# Side-chain changes in a nanobody against a dirigent protein

The nanobody covered a patch of strands and loops on a dirigent protein from Chenggangzhangella methanolivorans. Exposed aromatic and aliphatic side chains lay there alongside glycine-rich loop backbone and a few charged groups. The structures and binding effects described here were all predicted by computation, and none was measured.

Target: MMGAVVNVDGSLDRGTAGASSFLIGGITGNYEIGFDRDVSHCYYSVSISNGPGYFAFTQERFGNPNAVFVGTHRMSGTSTVATNVKFRLIVFCPAS

Starting nanobody: QVKLQESGGGLVQPGGSLRLSCASSVPISSFDVMGWYRQAPGKQRELVAGISKEGKIQYADSVKGRFTISRDDAKNTVFLQMNSLTTEDTAVYYCNAGKLSGFLLLDYWGQGTQVTVSS

In silico complex, binder last:
Amino acid sequence: MMGAVVNVDGSLDRGTAGASSFLIGGITGNYEIGFDRDVSHCYYSVSISNGPGYFAFTQERFGNPNAVFVGTHRMSGTSTVATNVKFRLIVFCPAS
Amino acid sequence: QVKLQESGGGLVQPGGSLRLSCASSVPISSFDVMGWYRQAPGKQRELVAGISKEGKIQYADSVKGRFTISRDDAKNTVFLQMNSLTTEDTAVYYCNAGKLSGFLLLDYWGQGTQVTVSS
Repeated sequence: MMGAVVNVDGSLDRGTAGASSFLIGGITGNYEIGFDRDVSHCYYSVSISNGPGYFAFTQERFGNPNAVFVGTHRMSGTSTVATNVKFRLIVFCPAS
Repeated sequence: QVKLQESGGGLVQPGGSLRLSCASSVPISSFDVMGWYRQAPGKQRELVAGISKEGKIQYADSVKGRFTISRDDAKNTVFLQMNSLTTEDTAVYYCNAGKLSGFLLLDYWGQGTQVTVSS
């Protein structure tokens, strides 16, 4: 099992060995979290520290199978707006 | 139909310089972020440099002060000037462009250009 806690600025607060993190291009709410193995077929779970009206979601990081994409947003009326949020990511990879 | 084409890679001695170019088949102003990643054999693909649509620039710590990313919207091209190269910079360098579509980051990647630094 792998994991990371990622600060609002994209820096790594803490993580399992080999974990890395950053804001993609410095763009608000768009993070890449890297690990030291292929995680493209693993299960992802993300949670945030903020209260209601904020949320995060995950995707495979296209073109980089060792990484997970995390998007962080807030509600703004009937739509959402990207916003930086501290989050926790867990990655579970089935046994080989 | 977005197409990114890298050029400028090659063989260079330590301490040397190379300039990579990434030409886009569409206006680069249509992307929210463009940048360069690299992948050495047996290693994960890693960020080298990024530049946002608004001109915000990001570098990996390992290349700060040696590499410079820039863009020329009129030429639909993003550049990476690579100075003071070391053998640790040997990798395939990939151009990346990202476009936000709602909550999705749509990514486009070039085929890569080889940079080899050896004495």

Numbering runs sequentially along each chain, without an antibody scheme. Each round changed the working design, meaning the best nanobody so far, and was compared with it.

## Round 1: Asp32 to Glu, Phe103 to Tyr

Asp32 in CDR1 grazed the target's Ile27, and Phe103 in CDR3 rested on its Phe57. Predicted affinity fell. No reliable complex emerged, so neither the longer acid nor the added hydroxyl could be singled out.

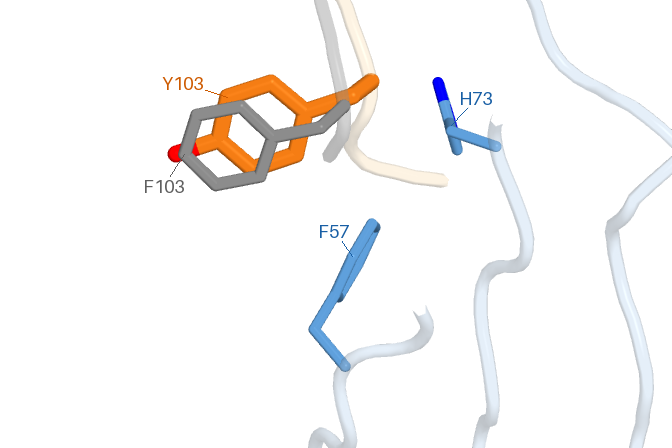
Phe103 to Tyr near target Phe57 and His73, with the old side chain gray, the new one orange and target residues blue. Here and below, any dashes link polar atoms that lie close in one sampled model; the text follows the consensus of the predictions, so the two can differ.

## Round 2: Gln58 to Glu, Leu104 to Phe

Gln58 in CDR2 hydrogen-bonded to the target backbone at Leu23 and Gly25, while Leu104 in CDR3 brushed the target's Gln59. The pair lowered predicted affinity and left the binding geometry uncertain. Glutamate lacks glutamine's hydrogen-bond donor, which may have mattered.

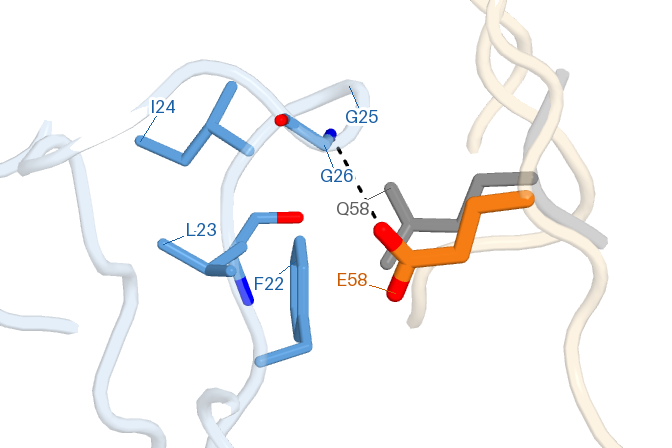
Gln58 to Glu beside target residues Phe22 through Gly26.

## Round 3: Gln58 to Leu, Phe103 to Tyr

These changes replaced the amide bonded to the target backbone and the ring lying on the target's Phe57. Predicted affinity was lower, with no dependable placement. Leucine's side chain cannot hydrogen-bond, though the tyrosine could also have been responsible.

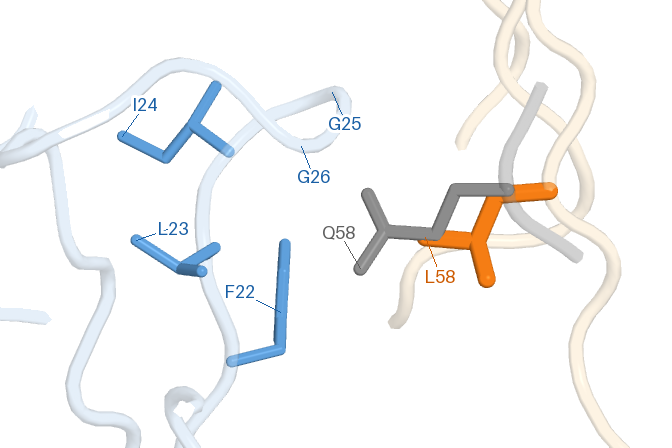
Gln58 to Leu beside target residues Phe22 through Gly26.

## Round 4: Val33 to Leu

Val33 in CDR1 sat against the target's Gly25 and Ile27. With leucine, predicted affinity dropped. The model could not settle on a complex, but hydrophobic character alone was evidently not enough here.

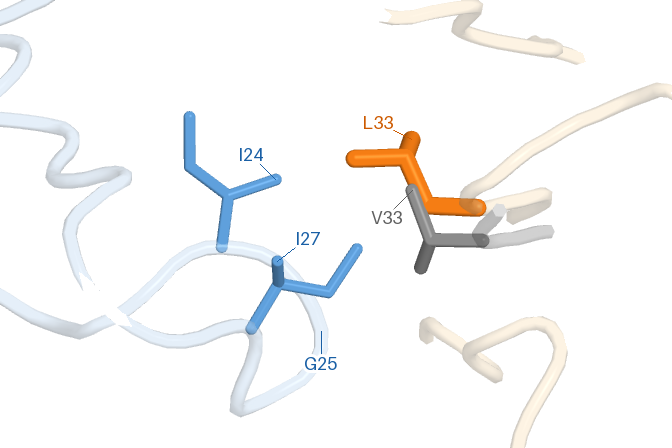
Val33 to Leu near target Ile24, Gly25 and Ile27.

## Round 5: Asn96 to Tyr, Phe103 to Thr

In CDR3, Asn96 made slight contact with the target's Arg61, and Phe103 leaned on its Phe57. The variant had lower predicted affinity and no trustworthy structure. Losing the aromatic contact and adding bulk near the arginine were both plausible causes.

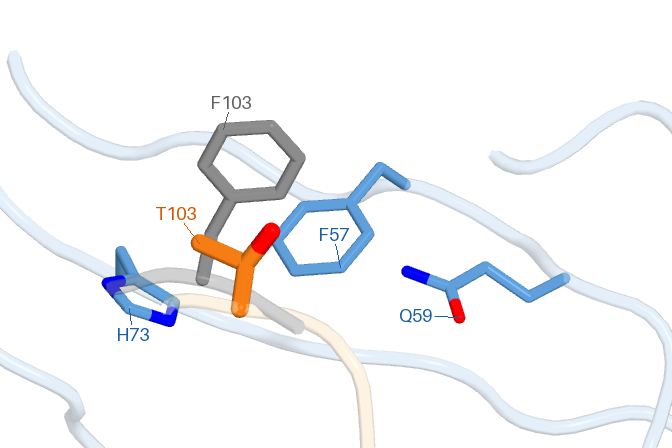
Phe103 to Thr near target Phe57, Gln59 and His73.

## Round 6: Leu104 to Ile, Leu105 to Ile

Leu104 skimmed the target's Gln59, and Leu105 nestled against its Ile24 and Phe69. Predicted affinity was essentially unchanged, and the working design was retained. Preserving size and hydrophobicity may have made the swaps tolerable, although the new contacts were uncertain.

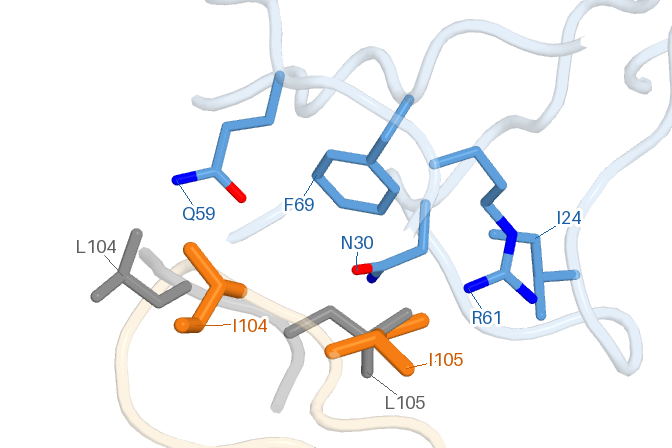
Leu104 to Ile and Leu105 to Ile near target Ile24, Asn30, Gln59, Arg61 and Phe69.

## Round 7: Ser52 to Asp, Phe103 to Leu

Ser52 in CDR2 only just reached the target's Gly25, and Phe103 met its Phe57. Predicted affinity went down, without a clear binding mode. Every replacement of Phe103 had now fared poorly, but always alongside another change.

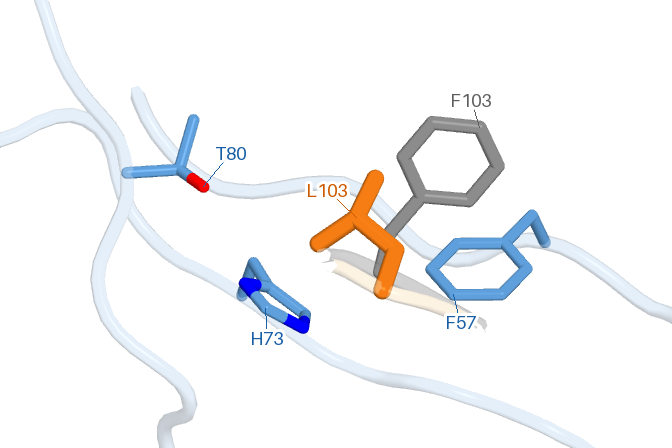
Phe103 to Leu near target Phe57, His73 and Thr80.

## Round 8: Asp32 to Ser, Ser52 to Leu

Asp32 and Ser52 lightly touched the target's Ile27 and Gly25, respectively. The result was lower predicted affinity. The complex was too uncertain to show whether losing the acid or adding the hydrophobic group mattered more.

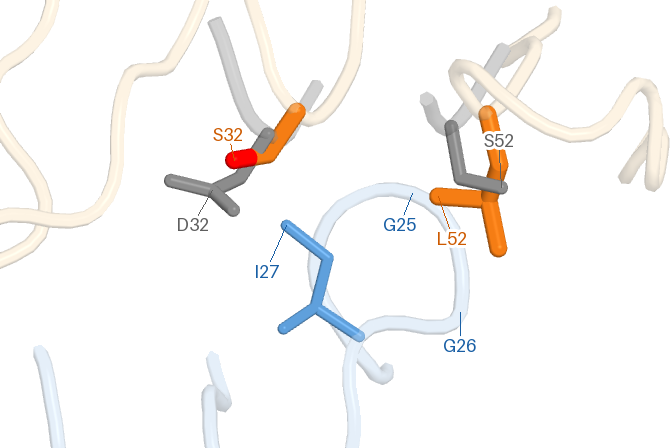
Asp32 to Ser and Ser52 to Leu near target Gly25, Gly26 and Ile27.

## Round 9: Gly102 to Lys, Asp107 to Asn

In CDR3, Gly102 had no lasting target contact, while Asp107 formed a salt bridge with the target's Arg61 and lay against its Phe62. Predicted affinity declined, and the nanobody's placement was unresolved. Asparagine cannot form that salt bridge, and lysine may have restricted the loop.

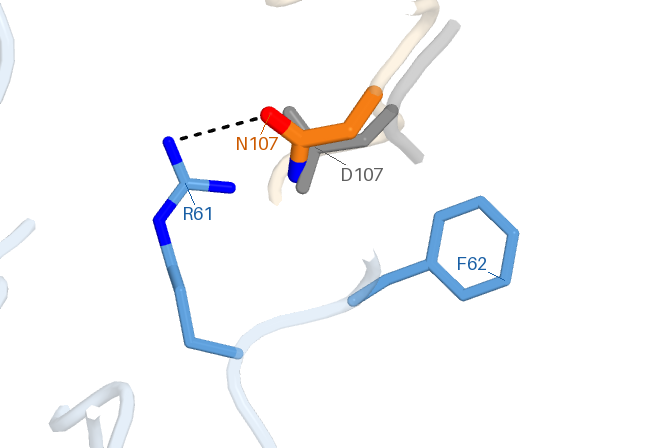
Asp107 to Asn near target Arg61 and Phe62.

## Round 10: Val33 to Tyr, Leu100 to Ile

Val33 contacted the target's Gly25 and Ile27, while Leu100 in CDR3 grazed its Ile27 and Asn30. Predicted affinity rose, and this became the working design.

Tyr33 lay against the target's Ile24 and Ile27, and Ile100 sat firmly on its Ile27 and Asn30. The nanobody's Tyr37 and Leu105 also gained packing with the target's Glu32 and Arg61, respectively. Closer enclosure of the target's exposed isoleucines probably helped, though the pair shared the credit.

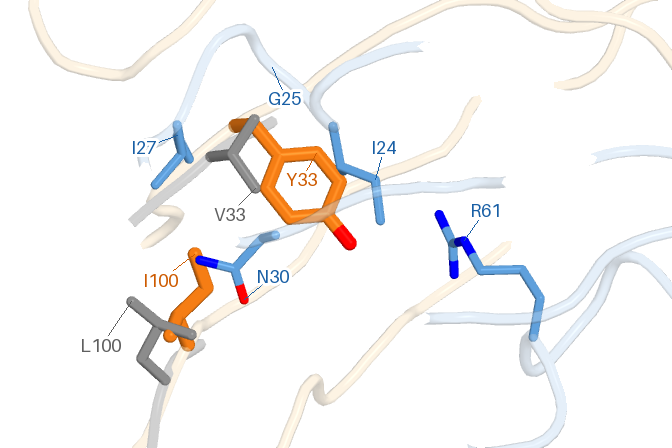
Val33 to Tyr and Leu100 to Ile near target Ile24, Gly25, Ile27, Asn30 and Arg61.

## Round 11: Tyr33 to Asp, Ser52 to Gly

Tyr33 covered the target's Ile24 and Ile27, and Ser52 brushed its Gly25. Predicted affinity was far lower, and no credible complex formed in the model. A charge beside two isoleucines was probably costly, though glycine might also have loosened CDR2.

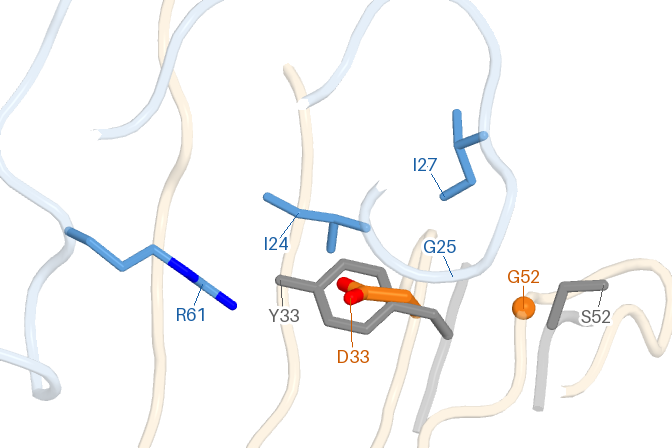
Tyr33 to Asp and Ser52 to Gly near target Ile24, Gly25, Ile27 and Arg61.

## Round 12: Ile100 to Val, Asp107 to Glu

Ile100 touched the target's Ile27 and Asn30, and Asp107 paired with its Arg61. These changes gave lower predicted affinity.

Glu107 kept the salt bridge and contacted the target's Phe62, but Val100 no longer reached its Asn30. The packing gained by Tyr37 and Leu105 in round 10 disappeared, with Leu105 returning to the target's Ile24. The shorter valine or the longer acid may have disturbed the fit.

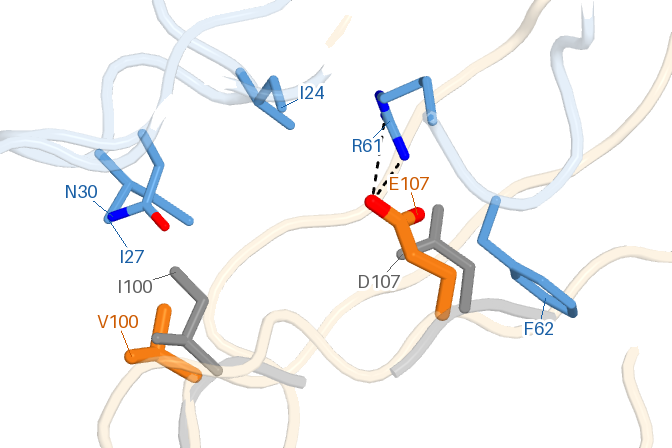
Ile100 to Val and Asp107 to Glu near target Ile24, Ile27, Asn30, Arg61 and Phe62.

## Round 13: Ser52 to Asn

Ser52 had only marginal contact with the target's Gly25. Asparagine gave higher predicted affinity and was carried forward.

Asn52 hydrogen-bonded to the backbone of the target's Gly25 and pressed against Gly25 and Ile27. Elsewhere, the nanobody's Trp109 reached the target's Asn64, while Tyr37 lost its hydrogen bond to the target's Arg61. A neutral amide probably suited the exposed backbone, offering more reach than serine and a side-chain donor that aspartate, leucine and glycine lack.

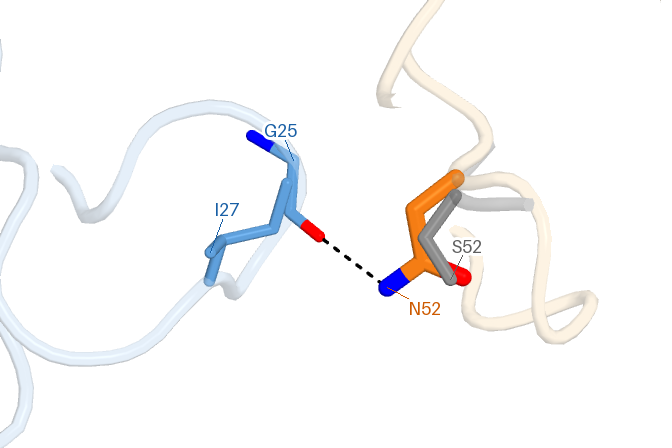
Ser52 to Asn near target Gly25 and Ile27.

## Round 14: Tyr33 to Val, Glu54 to Asp

Tyr33 rested on the target's Ile24 and Ile27, while Glu54 in CDR2 had no steady partner. Predicted affinity came out lower.

Val33 touched the target's Ile24, Gly25 and Ile27, and Asp54 remained unengaged. The nanobody regained its Tyr37 hydrogen bond and some CDR3 packing, but Trp109 left the target's Asn64. These mixed shifts offered no clear explanation.

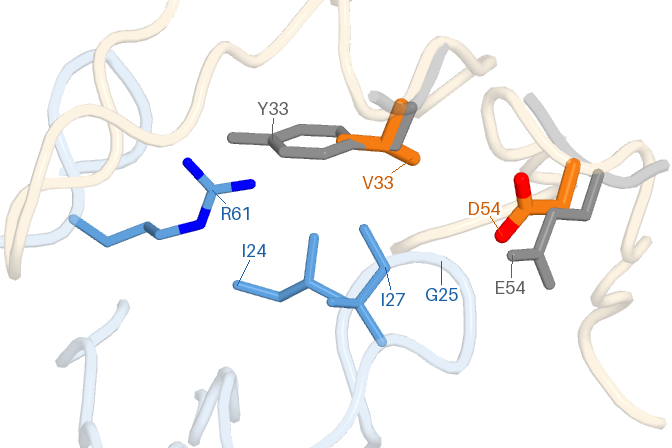
Tyr33 to Val and Glu54 to Asp near target Ile24, Gly25, Ile27 and Arg61.

## Round 15: Tyr33 to Val

This change alone removed the ring from the target's Ile24 and Ile27. Predicted affinity decreased.

Val33 contacted the target's Gly25 and Ile27, and the Tyr37 bond and CDR3 packing returned as before. Tyrosine was therefore preferred in this background, perhaps for its broader surface. The reversion could also account for round 14 without Asp54.

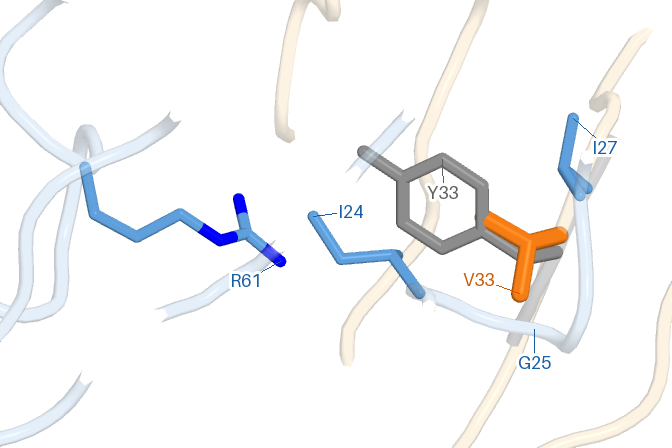
Tyr33 to Val near target Ile24, Gly25, Ile27 and Arg61.

## Round 16: Asp32 to Leu

Asp32 made only glancing contact with the target's Ile27. Predicted affinity fell sharply.

Leu32 was no better engaged, and the nanobody's Ile100 lost its hold on that same Ile27. Since the glutamate and serine variants also fared poorly, albeit in pairs, aspartate may have helped shape the nanobody's loops.

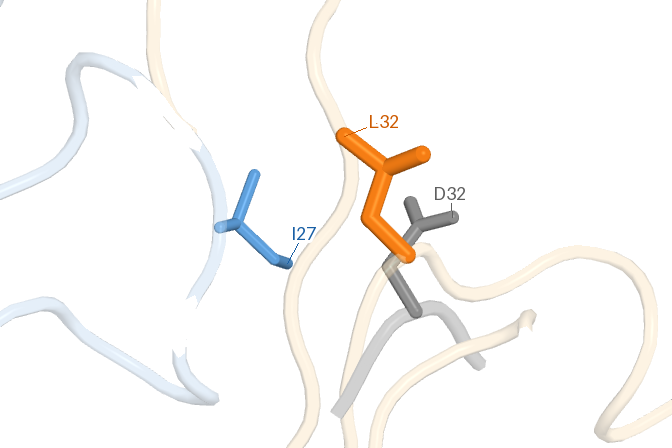
Asp32 to Leu near target Ile27.

## Round 17: Tyr33 to Val, Ser101 to Lys

Tyr33 lay on the target's Ile24 and Ile27, and Ser101 in CDR3 had no stable target contact. Predicted affinity was much lower.

Val33 sat as in round 15 and Lys101 found no partner, while the nanobody's Gln44 and Trp109 lost contact with the target's Asp36 and Asn64, respectively. The drop exceeded that from valine alone, implicating lysine, perhaps through its charge or an effect on loop shape.

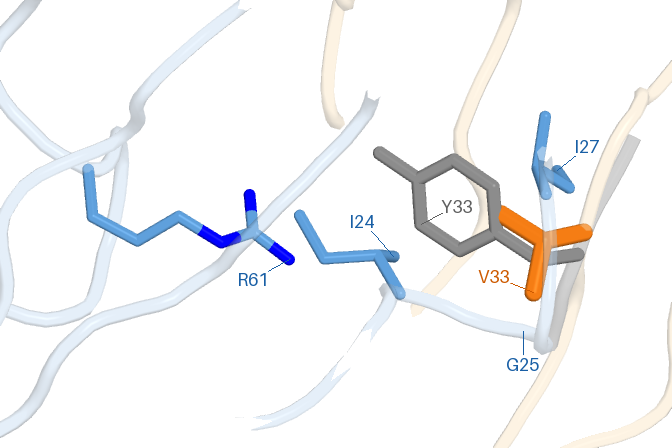
Tyr33 to Val near target Ile24, Gly25, Ile27 and Arg61.

## Round 18: Tyr33 to Val, Gly98 to Val

Tyr33 packed against the target's Ile24 and Ile27, while Gly98 in CDR3 made no consistent contact. Predicted affinity was higher, and both changes were kept.

Val33 spanned the target's Ile24, Gly25 and Ile27, and Val98 just brushed its Arg61. The backbone of Leu105 gained a hydrogen bond to the target's Gln59, and Asp107 settled against its Phe62. Because the reversion alone had lowered predicted affinity, the gain pointed to Val98, which may have stiffened CDR3 or filled space beside the smaller Val33.

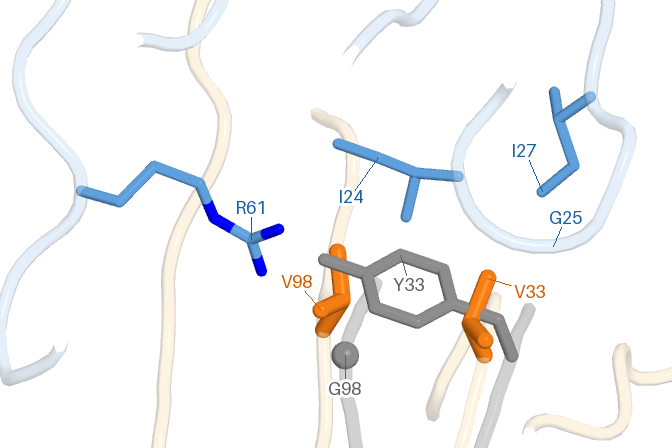
Tyr33 to Val and Gly98 to Val near target Ile24, Gly25, Ile27 and Arg61.

## The resulting design

Round 18 gave the best design overall, with a confidently modelled interface and far higher predicted affinity than the start. Its net changes were Ser52 to Asn, Gly98 to Val and Leu100 to Ile.

Final nanobody: QVKLQESGGGLVQPGGSLRLSCASSVPISSFDVMGWYRQAPGKQRELVAGINKEGKIQYADSVKGRFTISRDDAKNTVFLQMNSLTTEDTAVYYCNAVKISGFLLLDYWGQGTQVTVSS

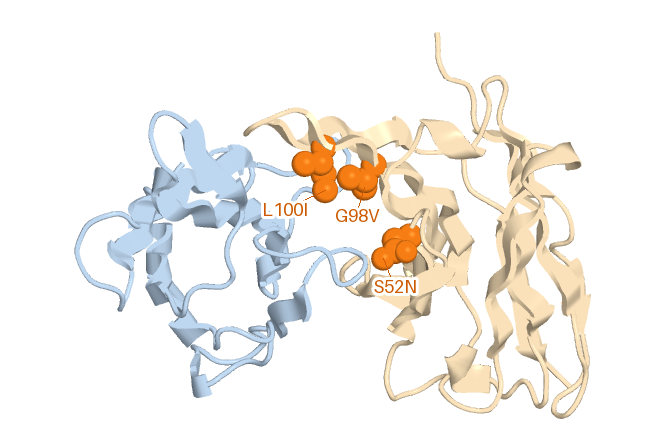
The final complex, with the target pale blue, the nanobody pale orange and side chains that differ from the start as orange spheres.

## What this target wants from a binder

Along the target's Leu23 to Ile27 stretch, the predictions favored neutral amides for the backbone, supplied by Asn52 and Gln58, and close hydrophobic packing from positions 33 and 100. Tyrosine beat valine at 33 while Gly98 was present, but the best combination was Val33, Val98 and Ile100. Tyr33 with Val98 was untested.

In CDR3, the favored design placed Phe103 against the target's Phe55, Phe57 and His73, aliphatic Leu105 against its Phe69, and acidic Asp107 opposite its Arg61. The framework contributed too, although it was never varied. Tyr37 hydrogen-bonded to the target's Glu32 and Arg61, Leu47 met its Phe22, Gln44 bonded to its Asp36 backbone, and Arg45 and Trp109 held its Phe62 to Asn64 loop.

The predictions argued most clearly against leucine at nanobody positions 32 and 33 and lysine at 101. Paired changes also cautioned against a charge at 33, shortening Ile100, or replacing Gln58, Phe103 or Asp107. Residues with little target contact, such as Asp32 and Val98, could still matter, probably by positioning the residues that touched it.